# Designing an antibody against a Streptomyces dehydratase

The target is hydroxymyristoyl-ACP dehydratase from Streptomyces, possibly a single domain of it.

Target sequence: MSAASPLGATELIRSGPSGAATAFDVPDDDPSIAGHYPGFNLMPGVYLVEAVDRTVRQWAGPGNEVELAALDRCRFHSPVHPGERVFADVSVERSASGLLCSAAVVTNRGRVADIRLRYRRKESP

The site spans neighbouring strands bearing R14, A21, F87, D89 and V106, with loops around P17 and N108. The binder is an antibody Fv.

Starting design: VH: QVQLQQSGPELVKPGASVKMSCKASGYTFTDALIGWVKQRTGQGLEWIGEINPFNGGIYYNEKFKDKATLTADKSSNTAYMQLSSLTSEDSAVYFCARVSYPPPFSMDYWGQGTTVTVSS VL: DIELTQSPASLSASVGETVTITCRASGNVVEYLAWYQQKQGKSPQLLVYKASNLADGVPSRFSGSGSGTQYSLKINSLQPEDFGSYYCQHVFHKLPLTFGGGTKLEIK

Structure prediction before any mutation:
């Protein structure tokens, strides 16, 4: 993941046994967006993958470490701009080998990404 | 079969409290949220809040934050709602419903409702 | 809060007709919108989730559509069991969750 993320802190909207929903602010005046991509005032799609990854880790909680094993699908429909609020809707399916996570990433303008991540668990219950 | 069985009707006096139950069966209780909805006679639906039985997280409609208290008991697969300081405005049918993934966040199975009547 | 405005508030129709009920949101609900049917004296039942997906066991004569702030539930070829009240609900990114005011569908 990048060393400097334009995403604000993870705000948990809801958490359930099979997924979670979160929000992230992208500040209007974030110098990391302006400084990383001169001439573009857009948040790159990799940060949407980060939003989903943070949501999965928030859902899993402390002491329940997971390891990202694959990016099974990443489809980006539109960029995110500074000052927007990003919402991640993550569904988690447990399997014998770990977790399958399907996510929709949305803003008030609509769906901006569909992301599917696969995780491997590192801990036994 | 997913089922939500609610406790029976309550006739109570103003100022009292009432605690109603919602017993879940046919699925793993901690795999979904339980939401609560108010419906006054001949009126629409009003979301009260929801509880996550897995971690105890609770989300209230601010309107009901001082009126309703949501709890859940994993050992009995039962969610509870307590209403306090009852007034005639609280006379209604109260539903519990399962909120699951997937489908995301929709109330896919509902209890039969608990009627609360507050009489002076 | 997101306010959902349903239209019409009541509707009379005959068996076999096609009807459409609308739900307008005061803010973008991004297709996170559900539709419920409530027959008189009964609990609500989920019809449509995520704007356009039919819940299990719901007949194909029901369909949901919409995006942004404007959503619709369409019922083709009304049957006697379709009469009752219909509610939309937004279900995701802004609390409190809210229901529309309802649409009562009556037999003509």

Binder residues are marked VH or VL and numbered sequentially along each chain; unmarked residues are the target's. Every structure and binding effect here is computed, not measured. Each step mutates the current lead, initially the starting design.

## VL on the strand surface

Q: VL F92, in CDR-L3, rests against A21, F87 and D89. Is predicted binding impaired by VL F92A?

A: Yes, severely, and the mutation is dropped. No reliable bound structure emerges. A methyl group probably cannot cover the surface that the ring spans.

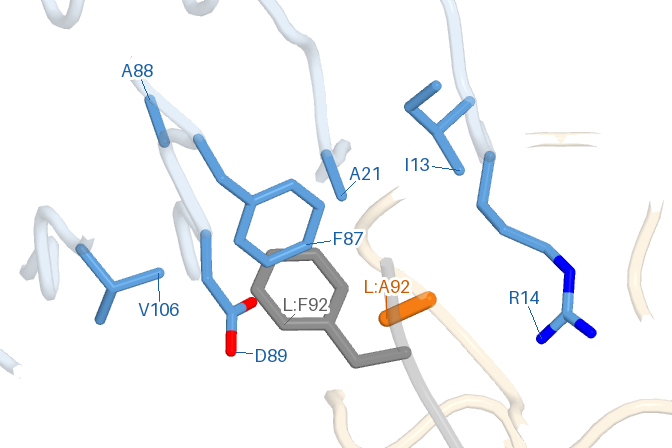
VL F92A near A21, F87 and D89, with the old side chain gray, the new one orange and target residues blue. The close-ups each come from a single predicted structure, whose polar contacts are dashed; only those that persist from model to model count as bonds in the text.

Q: VL V30, in CDR-L1, lies against V106 and G110. Is VL V30R a predicted upgrade over the current lead?

A: No, it's a steep downgrade, with no convincing placement on the target. A long, positive side chain probably suits neither the nonpolar V106 nor the nearby R111.

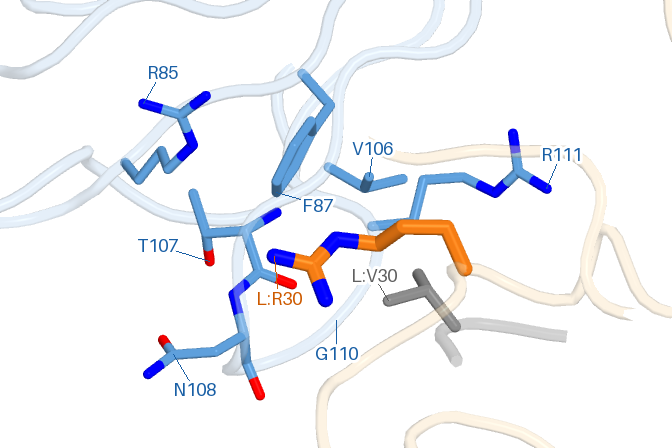
VL V30R with V106, G110 and R111.

## VH around the P17 loop

Q: VH F54, in CDR-H2, has no consistent target contact. Could VH F54M cost the binder some of its modelled grip?

A: No, the grip tightens, and this becomes the current lead. The methionine reaches P17, as do VH L33 and VH N52, although VH F105 leaves A21. A flexible nonpolar chain may settle more easily against the proline ring.

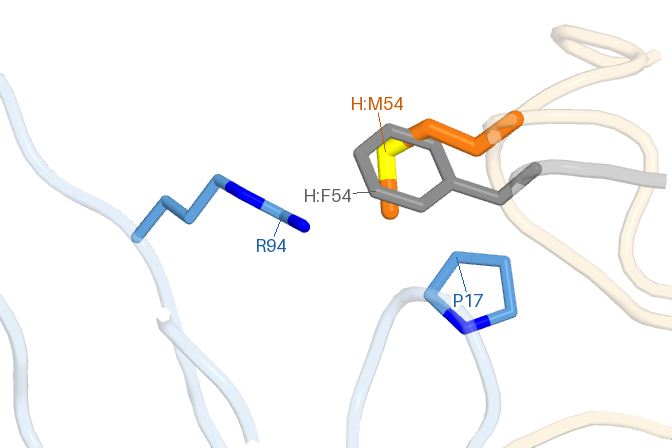
VH F54M with P17 and R94.

Q: VH A32, in CDR-H1, only grazes P17. How does VH A32Y rate for predicted binding?

A: Harmful, most likely, so alanine stays. The tyrosine meets P17, but VH M54 loses it and VL F92 loses A88. The added bulk seems to displace other contacts.

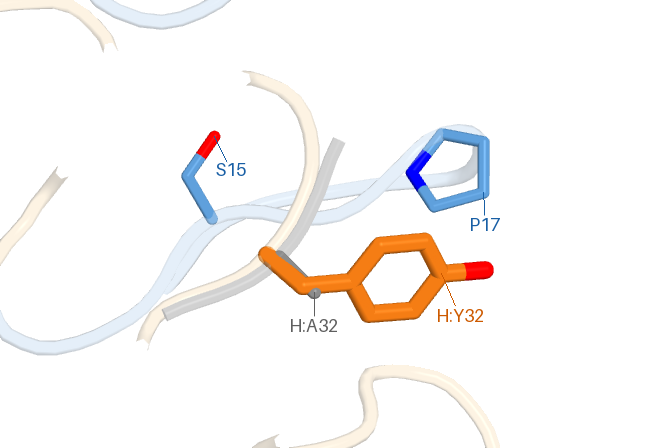
VH A32Y near S15 and P17, with the old binder laid onto the new pose.

Q: VH F105, in CDR-H3, sits against R14 and A20. Is predicted binding impaired by VH F105P?

A: Yes, impaired, and phenylalanine is kept. Proline makes no lasting target contact. It probably lacks the reach of an aromatic ring and may also constrain the loop.

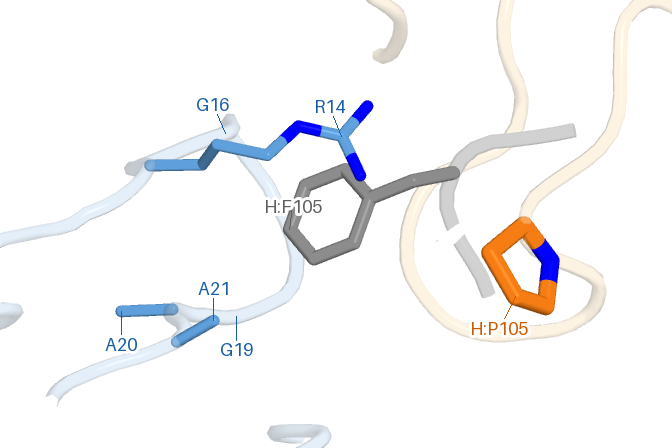
VH F105P with R14, A20 and A21.

Q: VH N52, in CDR-H2, nestles against P17. Is VH N52R a predicted upgrade?

A: No, it's a major downgrade, and the complex cannot be modelled with confidence. Arginine may be too long for this spot, and it brings positive charge toward R14.

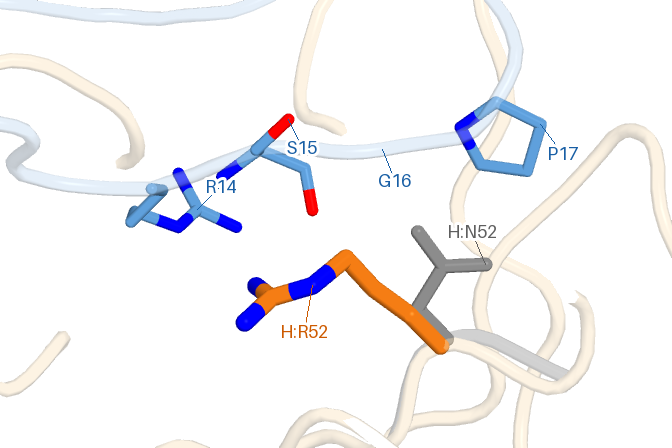
VH N52R near R14 and P17, with the variant laid onto the earlier design's pose.

## Around N108, D89 and R14

Q: VL N28, in CDR-L1, touches N108 and hydrogen-bonds to its backbone. Could VL N28D cost the binder some modelled grip?

A: Yes, the grip loosens greatly, so asparagine stays. The aspartate lies against G110 instead, and VH L33 and VH N52 slip off P17. Unlike an amide, a carboxylate cannot donate a hydrogen bond, which may explain the shift.

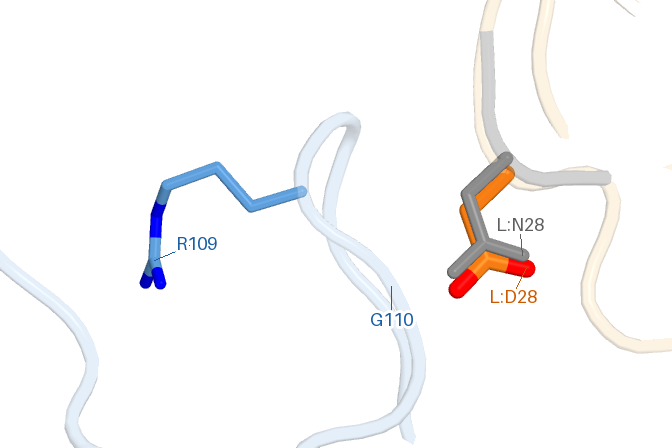
VL N28D near R109 and G110, with the old binder laid onto the new pose.

Q: VH Y101, in CDR-H3, covers S18, G19, V90 and S91 and hydrogen-bonds to D89. How does VH Y101K rate for predicted binding?

A: Very harmful, most likely, and it is discarded. No dependable binding arrangement appears. Lysine could in principle pair with D89, but a flat ring probably matters more here.

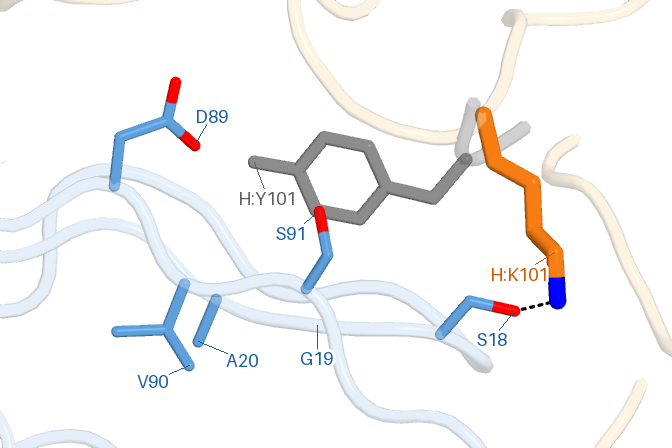
VH Y101K with S18, G19, D89 and S91.

Q: VL L95, in CDR-L3, leans on R14. Is predicted binding impaired by VL L95W?

A: Yes, badly, and leucine remains. Tryptophan merely brushes R14, while VH L33 and VH N52 leave P17. The large ring may force the binder to sit differently.

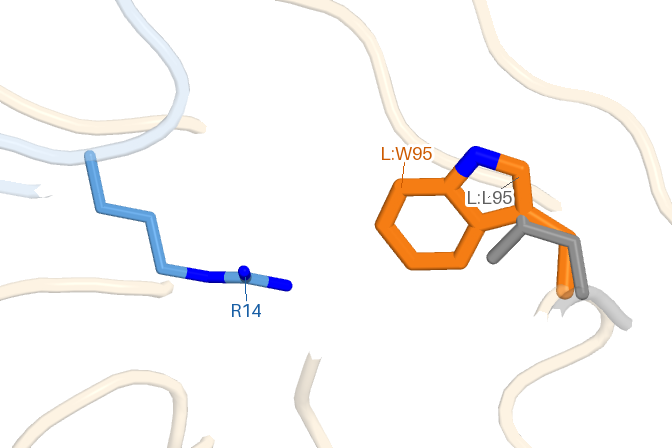
VL L95W beside R14, with the old binder laid onto the new pose.

Q: VL Y32, in CDR-L1, presses against D89 and hydrogen-bonds to it. Is VL Y32N a predicted upgrade?

A: No, it's a large downgrade that yields no trustworthy complex. Asparagine can form hydrogen bonds, but is probably too short to replace either the hydroxyl or the ring.

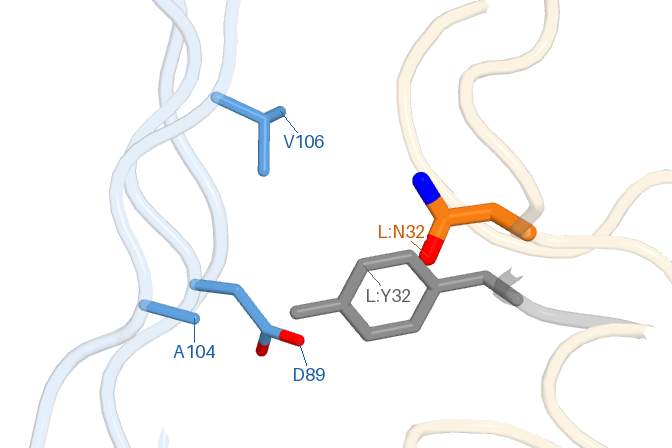
VL Y32N with D89, A104 and V106.

Q: VH Y101 still spans S18, G19, V90 and S91, hydrogen-bonded to D89. Could VH Y101F cost the binder some modelled grip?

A: No, the grip tightens, giving a new current lead. The ring moves onto R14, S15, G16, G19 and A20. VL H93 gains V106, while VL L95 leaves R14. Losing the hydroxyl apparently frees the ring to lie along the glycine-rich loop.

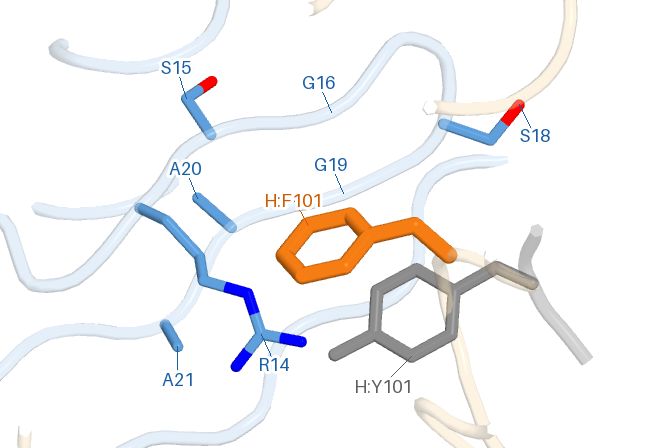
VH Y101F with R14, S15, G16, G19 and A20.

## Across both sides of the site

Q: VH A32 skims P17, VL N28 hydrogen-bonds to the N108 backbone, and VL V30 meets V106 and G110. How do VH A32P, VL N28R and VL V30I together rate for predicted binding?

A: Very harmful, most likely, and none is kept. The variant finds no credible position on the target. Losing the VL N28 amide may contribute, but the three effects cannot be separated.

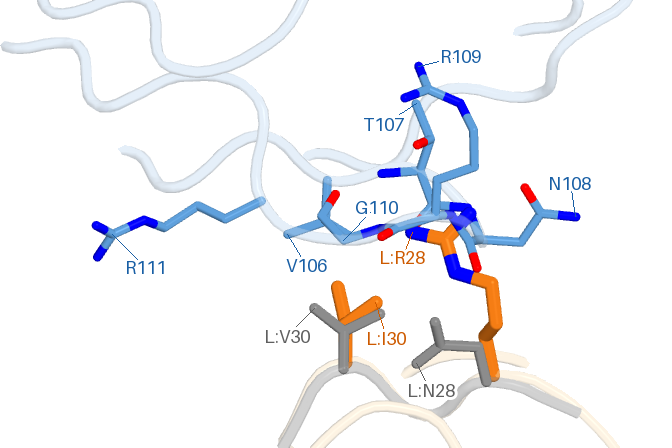
VL N28R and VL V30I near V106, N108 and G110, with the variant laid onto the earlier design's pose.

Q: VL L97, in CDR-L3, contacts R14. Is predicted binding impaired by VL L97Y?

A: Yes, heavily, so leucine stays. Tyrosine still touches R14, but VH L33 loses G16, and VH N52 loses G16 and P17. Extra bulk may nudge VH out of place, a cost that new contacts from VH D31 and VH F105 apparently cannot offset.

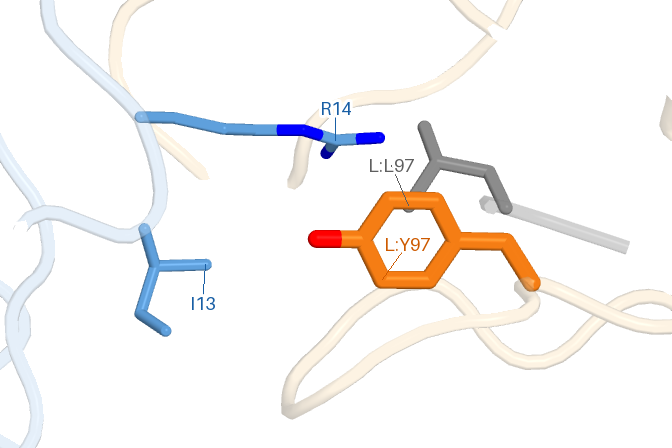
VL L97Y with I13 and R14.

Q: VH T30 hardly reaches P17, VH L33 rests on G16 and P17, and VH P103 touches D89. Are VH T30S, VH L33V and VH P103L together a predicted upgrade?

A: No, they're a sharp downgrade, and all are dropped. The serine remains peripheral and the leucine keeps D89, but the shorter valine only skims the loop. VH N52 and VH Y59 lose their hydrogen bonds to the S15 backbone. A looser hold on this loop is a plausible cause, though no mutation is tested alone.

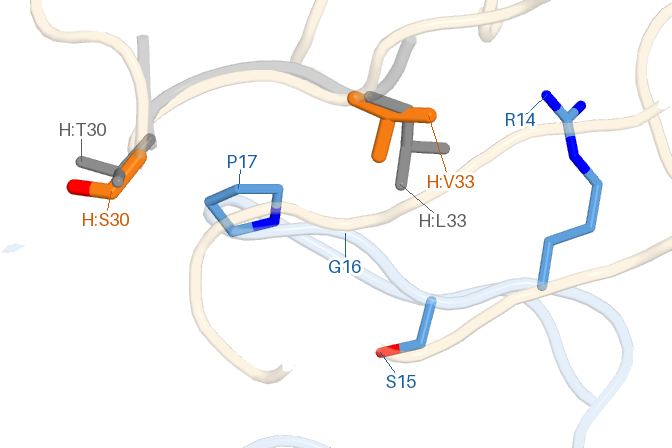
VH L33V and VH T30S with S15, G16 and P17.

Q: VH M54 touches P17, while VH P103 and VH F105 now both meet D89. Could VH M54F, VH P103K and VH F105W together cost the binder some modelled grip?

A: No, the grip tightens, and all three enter the current lead. The tryptophan covers R14, G19, A20 and A21 and hydrogen-bonds to D89. The restored phenylalanine only grazes P17, and the lysine has no stable contact. VH D31 gains a salt bridge to R94 and a backbone hydrogen bond with S18, while VH F101 trades R14 and S15 for P17. Tryptophan's broad ring and NH donor offer an explanation, but the credit belongs to the set.

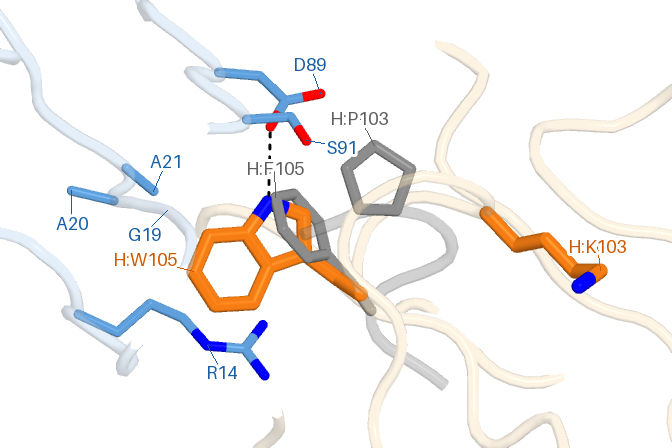
VH F105W and VH P103K with R14, G19, A20, A21 and D89.

## What the target wants

The best design overall carries VH Y101F, VH P103K and VH F105W, with VH F54 restored. It is predicted to bind far better than the start, through a confidently modelled interface.

Final design: VH: QVQLQQSGPELVKPGASVKMSCKASGYTFTDALIGWVKQRTGQGLEWIGEINPFNGGIYYNEKFKDKATLTADKSSNTAYMQLSSLTSEDSAVYFCARVSFPKPWSMDYWGQGTTVTVSS VL: DIELTQSPASLSASVGETVTITCRASGNVVEYLAWYQQKQGKSPQLLVYKASNLADGVPSRFSGSGSGTQYSLKINSLQPEDFGSYYCQHVFHKLPLTFGGGTKLEIK

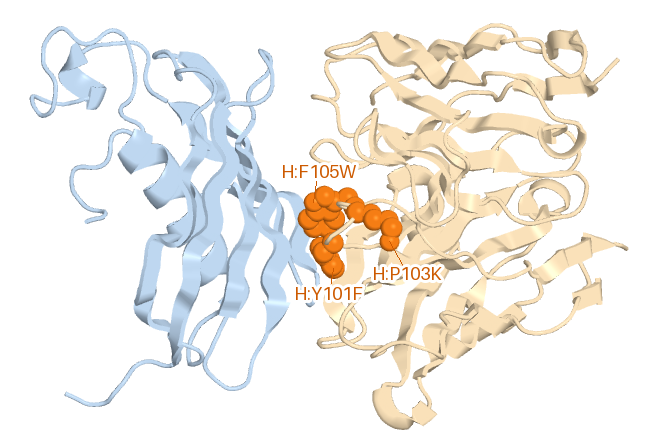
The whole final complex, with the target pale blue, the binder pale orange and side chains that differ from the start as orange spheres.

The predictions favor aromatic rings at the centre: VL F92 over A21 and F87, VH F101 along G16 to G19, and VL Y32 and VH W105 offering hydrogen bonds to D89. In the favored model, acidic VH E50 and VH D31 pair with R14 and R94, VH L33 and VH N52 cradle P17, and compact VL V30 and the amide of VL N28 hold V106 and N108.

They argue against removing the central rings, adding bulk at VH 32, VL 95 or VL 97, placing arginine at VH 52 or VL 30, and putting aspartate at VL 28.